The target was a LuxR C-terminal-related transcriptional regulator from Neptuniibacter sp., possibly just one domain of it.

Target sequence: MPSKKVDQLTERQKTVLEGIVQGKSFYVIGCDLGISEAGVRDHMDRIYKRIGVNNRTAAAVAYLKHLNPGMKTRAIGM

Starting nanobody, numbered sequentially along its chain: QVQLAESGGGLVQPGGSLRLSCSASGGTSSILLMGWYRQAPGKQRELVASIIVGISAITNYADSVKGRFTISRDNVEKRVYLEMNNLKPEDTAVYYCNALTSRGNYWGQGTQVTVSS

Modelled complex:
């Protein structure tokens, strides 16, 4: 369950995911963190492997469920 | 910290409509999700509707309000709205605005909605 694996992420990786939930581009996240867009992509690849997802929307949902256990989500129109 | 302010509650007749508004201030850049909960006398607080702040417009509604209530947001001002249509006496409750951040949940003081003839 991806939401249960979020505890294995570093604080930097959680900060990247917060930016993803907020709809920020990798470029903007990189600017916020003082790293390149490629650096953000590298972080995202590691996040995907660590929590067992393959896209940023699934990662964002896993993070939100981690923060709010019992949350039900349905992708509507997306 | 995040501060939330609700407005728009009141007394309406069954079948009527209300629009609730919630504005967020303070550390709003940390907000991930906003929404509305309600608590009727003698009942537990329950989710009414929620919306993700940034990525894709993902909304969630309690079954009892689907088709009657609509949550929306204004990302520029960090506001959320709840359009409540076809109100029923069982919708009577205190409605609370909620913001979820990585550091926890923040709550408004609540606004009373009363549906009665």
């Amino acid at each position: 369950m991806p939401s249960k694996k979020v505890d294995q992420l570093t604080e930097r990786q959680k900060t990247v995911l917060e930016g993803i939930v907020q709809g920020k581009s990798f470029y903007v996240i990189g600017c916020d963190l003082g790293i390149s867009e490629a650096g953000v992509r590298d972080h995202m690849d590691r996040i995907y492997k660590r929590i067992g997802v393959n896209n940023r929307t699934a990662a964002a949902v896993a993070y939100l469920k981690h923060l709010n256990p019992g949350m039900k989500t349905r992708a509507i129109g997306m | 910290q995040v501060q939330l302010a609700e407005s728009g509650g009141g007394l309406v007749q069954p079948g009527g409509s209300l629009r609730l508004s919630c504005s967020a201030s303070g550390g709003t850049s940390s907000i991930l999700l906003m929404g509305w909960y309600r608590q009727a006398p003698g009942k537990q607080r329950e989710l009414v509707a929620s919306i993700i702040v940034g990525i894709s417009a993902i909304t969630n509604y309690a079954d009892s309000v689907k088709g009657r209530f609509t949550i929306s947001r204004d990302n520029v001002e960090k506001r959320v709205y709840l359009e409540m249509n076809n109100l029923k006496p069982e919708d009577t409750a205190v409605y609370y605005c909620n913001a979820l951040t990585s550091r926890g949940n923040y709550w408004g003081q609540g606004t009373q909605v009363t549906v009665s003839s």

The site was mostly helical, comprising target E18, I20, V21, Q22, R56, T57, A60, V61, Y63, L64 and L67, with G23, N68 and M71 in loops. Every structure and outcome here came from a computer model of the interface, and none was measured.

At the start, binder L32 in CDR1 lay against target E18, V21, Q22 and L64, and I52 in CDR2 also rested on L64. Binder S29 made a backbone hydrogen bond to Q22, and S102 in CDR3 hydrogen-bonded to E18. In the framework, N60 bonded to the backbone of target K72, while K66 sat near the like-charged target R74. Each mutant was built from, and compared with, the best design so far, the incumbent. All changes were in the binder.

The first mutant, L32V with L100I, was predicted to diminish binding. L32 had lain against target E18, V21, Q22 and L64, while L100 in CDR3 grazed L64, L67 and N68. The model could not place the mutant reliably. Both new side chains branch near the backbone and may have fitted less well than leucine.

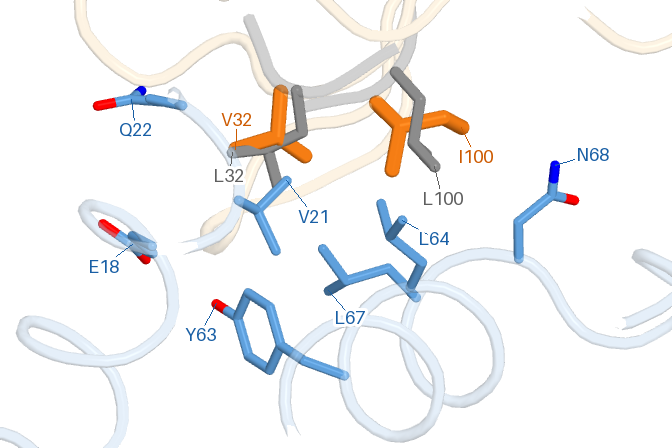
L32V and L100I are shown by target V21, Q22, L64 and L67, with old side chains gray, new ones orange and target residues blue. Only one of the repeated predictions is pictured each time, with dashes for its possible hydrogen bonds; the text goes by what most predictions agree on, which may be fewer bonds.

S30R with L32N came out behind in the prediction. S30 in CDR1 had only brushed target Q22, and the mutant's position was uncertain. Asparagine is shorter and more polar than leucine, so it would plausibly cover target V21 and L64 poorly, although the bulky arginine could also have contributed.

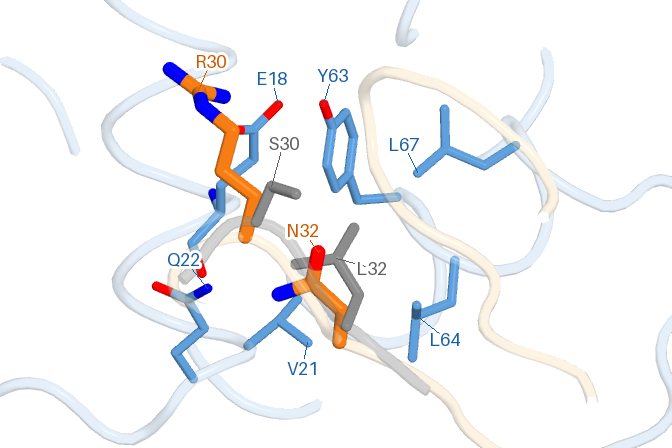
S30R and L32N, laid onto the earlier design's pose, appear near target E18, V21, Q22 and L64.

For S29Y with L100Y, the predicted effect was negative. Large aromatic rings replaced the serine bonded to target Q22 and the leucine beside L64, L67 and N68. No dependable arrangement emerged, so crowding at either position was only a possibility.

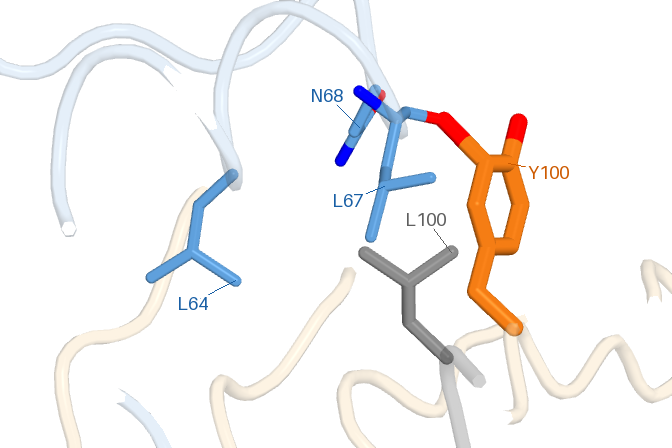
L100Y is shown with target L64, L67 and N68.

S56V with S102L was predicted to impair binding. S56 in CDR2 had made no lasting contact, whereas S102 had hydrogen-bonded to target E18. Leucine cannot make that side-chain bond and needs more room, but with the docking unresolved, the cause stayed open.

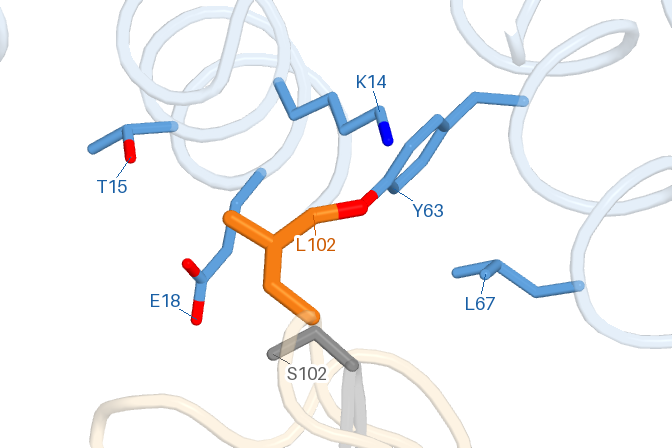
S102L is drawn among target K14, T15, E18, Y63 and L67.

L32F with T59A was predicted to be damaging. T59 in CDR2 had only skimmed target I76, so the more extensively engaged L32 seemed the likelier culprit. Phenylalanine kept the hydrophobic character, but its flat ring may have matched the surface at target V21 and L64 poorly. The model offered no trustworthy complex to check this against.

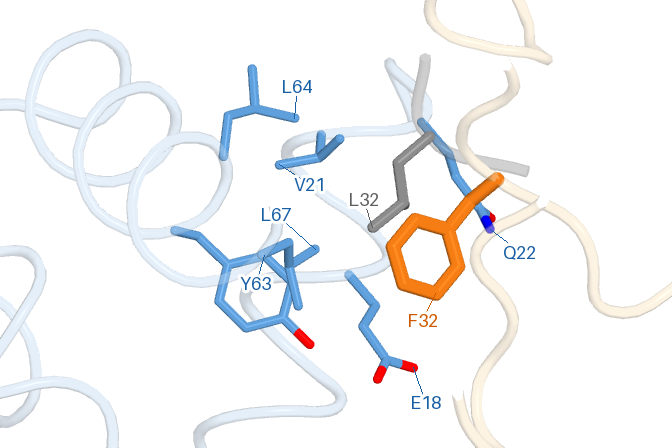
L32F appears beside target E18, V21, Q22, Y63 and L64.

S29N with I31V was predicted to be tolerated, finishing about level with the incumbent, which stayed. N29 kept the backbone hydrogen bond to target Q22, suggesting that serine itself was not required. In the same loop, the shorter V31 lost the faint touch that I31 had made on Q22, at no evident cost.

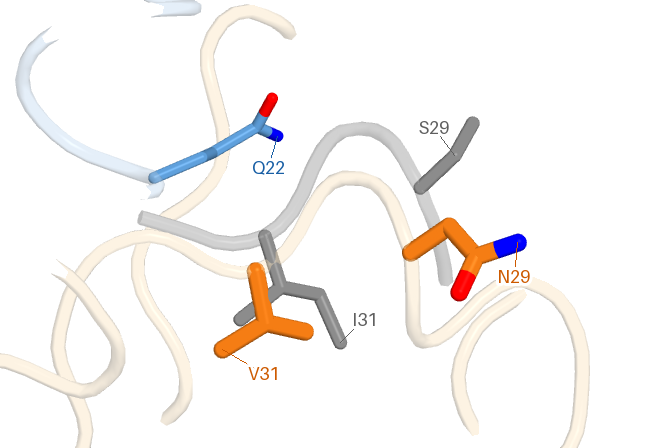
S29N and I31V are shown next to target Q22.

G54F with L100F fell behind in the prediction. G54 in CDR2 had lightly touched target V21, Q22 and G23, and L100 had bordered L64, L67 and N68. The mutant had no well-defined placement. A glycine so near the target may leave little space for a ring, though the added bulk at 100 could equally have mattered.

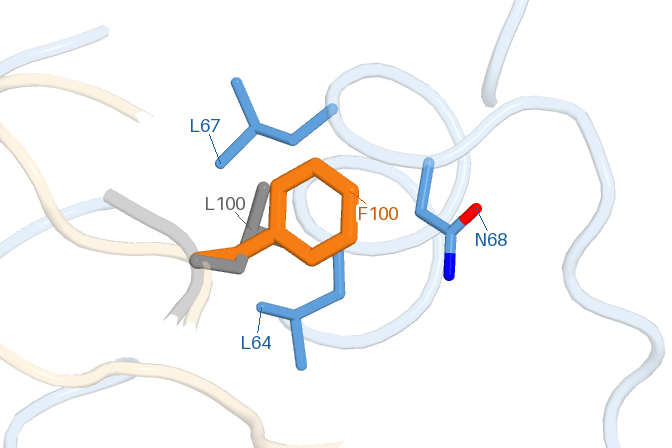
L100F is drawn with target L64, L67 and N68.

The predicted effect of G54N with T59W was negative. The light contacts of G54 with target V21 to G23, and of T59 with I76, gave way to an uncertain complex. Even a modest side chain at 54 might obstruct a close approach, but the large tryptophan was another suspect.

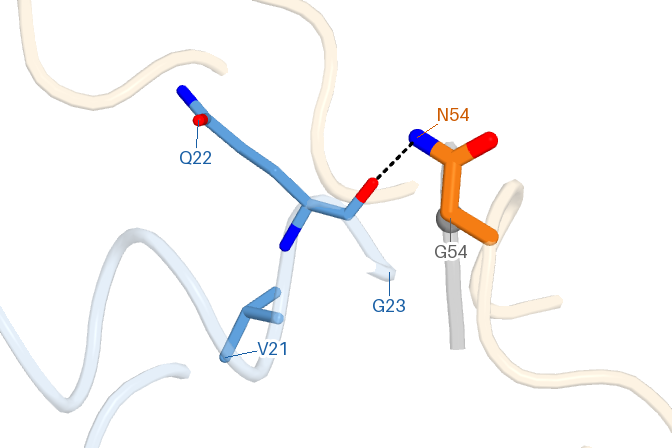
G54N is shown beside target V21, Q22 and G23.

S30Y with L32T was predicted to diminish binding. Tyrosine added bulk where serine had just reached target Q22, and threonine shortened the side chain that had covered V21 and L64. The model again failed to settle on a placement, consistent with a preference for leucine at 32, though that change was not isolated.

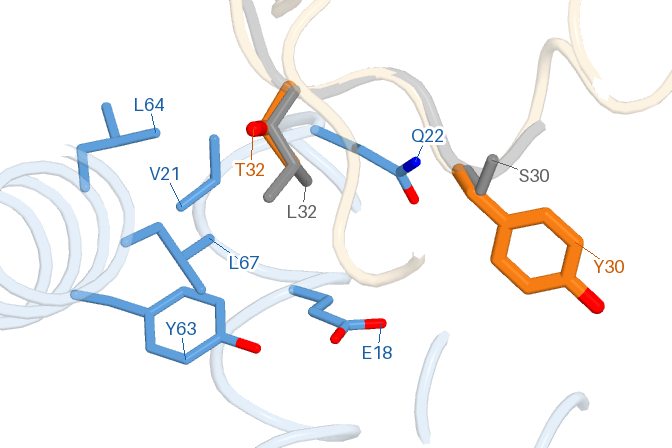
S30Y and L32T, laid onto the earlier design's pose, appear near target E18, V21, Q22 and L64.

I31Q with S56Y came out behind in the prediction. I31 had only grazed target Q22, and S56 had no persistent partner. Those sparse contacts did not explain the loss, and the mutant could not be positioned with confidence.

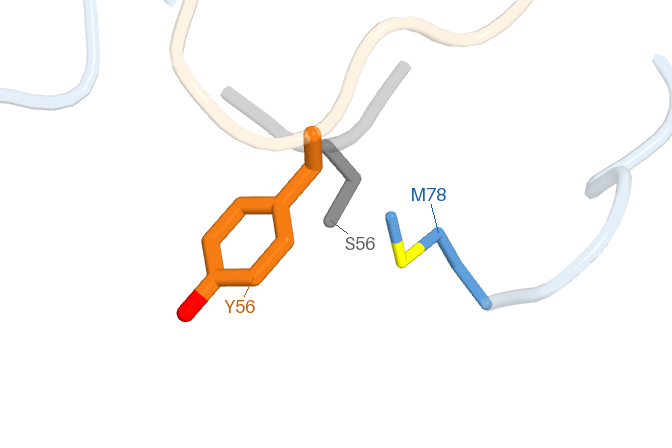
S56Y, laid onto the earlier design's pose, is shown with target M78.

L33V with G54T was predicted to impair binding. L33 in CDR1 had brushed target M71, and G54 had sat by V21, Q22 and G23. The mutant's docking was unclear. Both replacements branch near the backbone and might have restricted their loops, and threonine also filled space that glycine had left free.

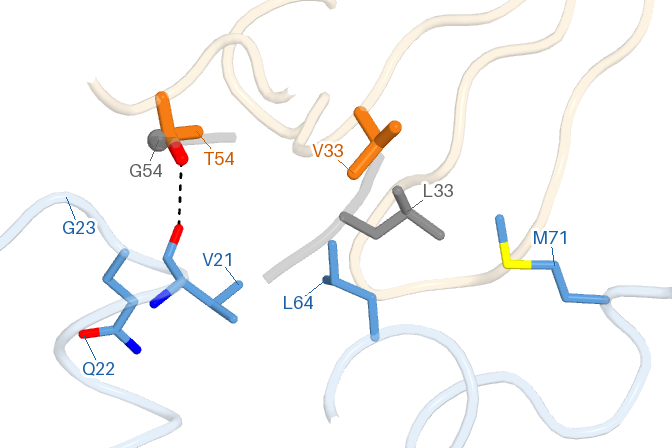
L33V and G54T are drawn with target V21, Q22, G23, L64 and M71.

L33Q with S102G was predicted to improve binding, and this mutant became the incumbent. Position 33 traded a light contact with target M71 for one with L64. G102 gave up the hydrogen bond to E18 and lay lightly against E18, Y63 and L67, so a better design did not need that bond. Removing the side chain may have let CDR3 settle closer, but the gain belonged to the pair.

In this new incumbent, binder L32 also reached target Y63, and L100 rested firmly on L67.

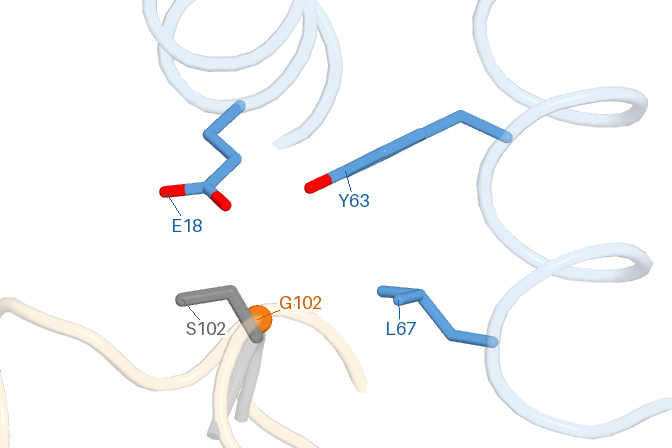
S102G is shown with target E18, Y63 and L67.

Q33I with G102P was predicted to be severely damaging. Q33 had grazed target L64, G102 had been close to E18, Y63 and L67, and the mutant had no reliable placement. Proline restricts the backbone where glycine frees it, which may have distorted CDR3. Isoleucine, like the earlier valine, also put a branch near the backbone at 33.

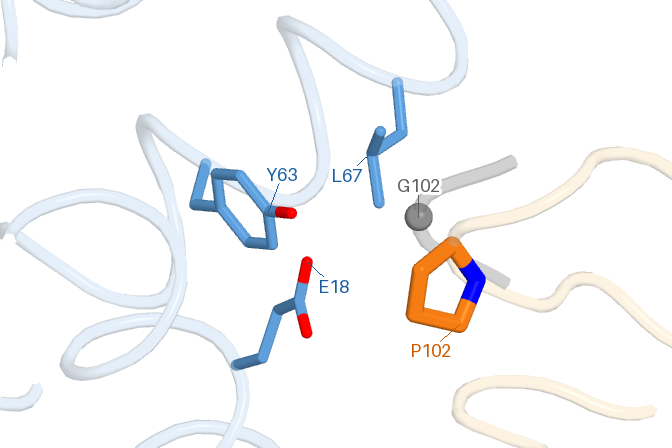
G102P appears beside target E18, Y63 and L67.

For G54F with G102H, the predicted effect was strongly negative. Rings replaced the glycines near target V21 to G23 and near E18, Y63 and L67, leaving the complex unresolved. Every mutant with a side chain at 54, or one larger than serine at 102, had lost ground, suggesting that both places were short of room.

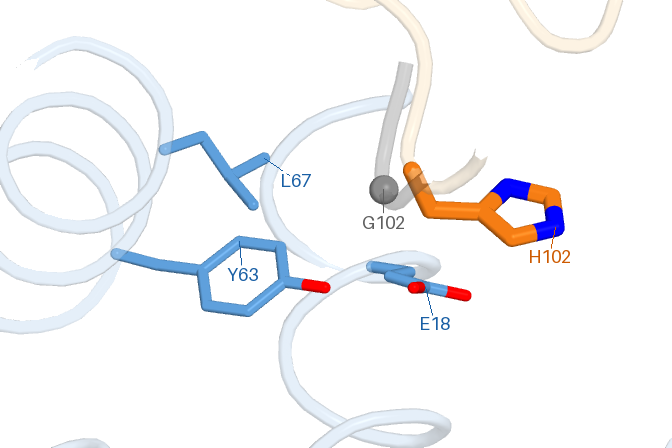
G102H is drawn with target E18, Y63 and L67.

L32N with L100F came out far behind in the prediction. L32 had covered target E18, V21, Q22, Y63 and L64, and L100 had leaned on L67. No credible docking remained. Both changes had appeared in earlier losing mutants, which supported the inference that leucine suited these largely hydrophobic contacts, without showing which mattered more.

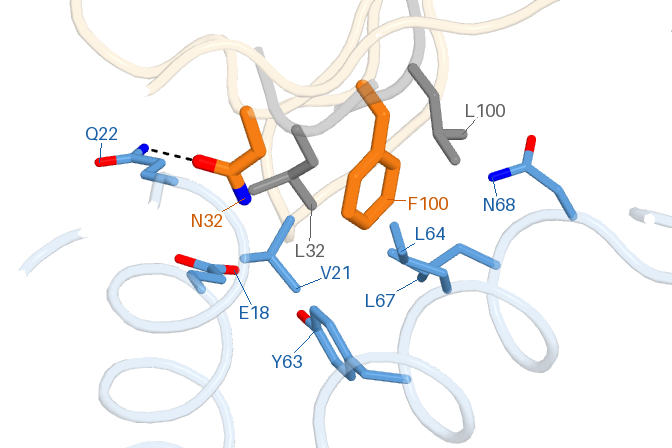
L32N and L100F are shown among target V21, Q22, Y63, L64 and L67.

M34S with I55F was predicted to boost binding greatly, and this mutant took over as the incumbent. Position 34 in CDR1 had no stable target contact before or after. In CDR2, I55 had lain against target I20, V21 and R56, with a backbone-to-backbone hydrogen bond to V21. F55 kept I20 and V21 but met T57 and A60 in place of R56, and the backbone bond to V21 now came from binder G54.

The broad ring plausibly filled this mostly nonpolar patch better than isoleucine, although an indirect contribution from M34S could not be excluded.

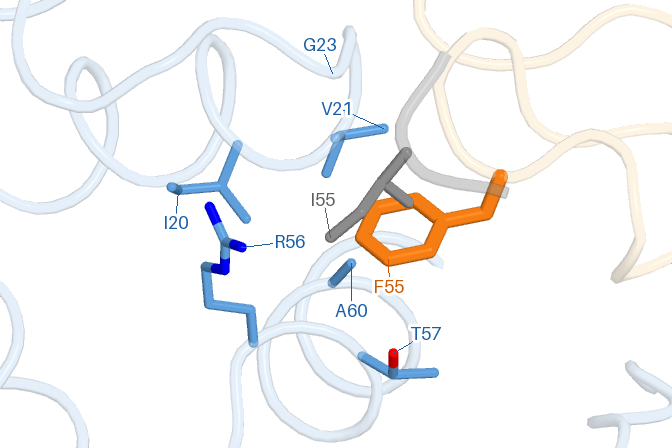
I55F is shown among target I20, V21, R56, T57 and A60.

S29D with S30D left predicted binding essentially unchanged, and the incumbent stayed. D29 preserved the backbone hydrogen bond to target Q22, and D30 brushed Q22 much as serine had. The added negative charges found no new partner, which may explain why they made little difference.

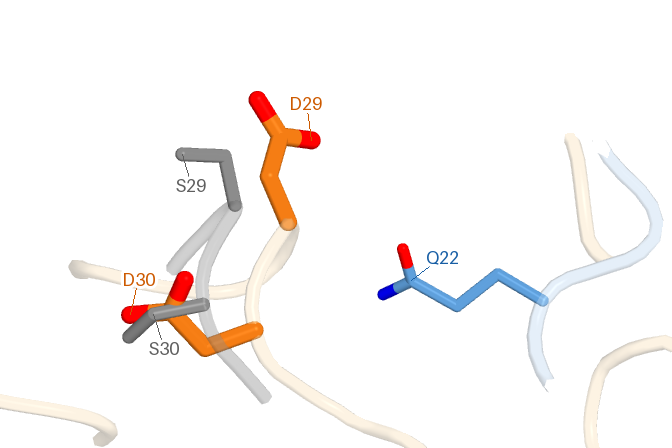
S29D and S30D appear next to target Q22.

The best design overall carried L33Q, M34S, I55F and S102G. It came out far ahead of the start in the prediction, with an interface modelled at moderate confidence.

Final sequence: QVQLAESGGGLVQPGGSLRLSCSASGGTSSILQSGWYRQAPGKQRELVASIIVGFSAITNYADSVKGRFTISRDNVEKRVYLEMNNLKPEDTAVYYCNALTGRGNYWGQGTQVTVSS

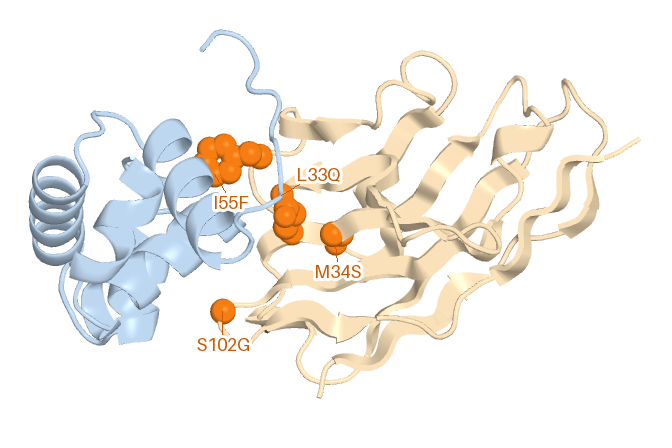
The whole final complex is shown with the target pale blue, the binder pale orange and the side chains that differ from the start as orange spheres.

For this target, the predictions favored hydrophobic side chains of the appropriate shape. These were leucine at binder 32 against target E18, V21, Q22, Y63 and L64, isoleucine at 52 on L64, phenylalanine at 55 over I20, V21, T57 and A60, and leucine at 100 on L67 and N68. Backbone hydrogen bonds completed the interface, from binder S29 and I31 to target Q22 and from G54 to V21.

The predictions also favored glycine at binder 54 and 102, with Q33 and S34 carried along, while position 29 accepted serine, asparagine or aspartate. They argued against replacing L32 or L100, adding a side chain at 54, placing bulky residues at 29, 30 or 102, putting proline at 102, or using valine or isoleucine at 33. Because changes always came in pairs, each of these preferences remained an inference.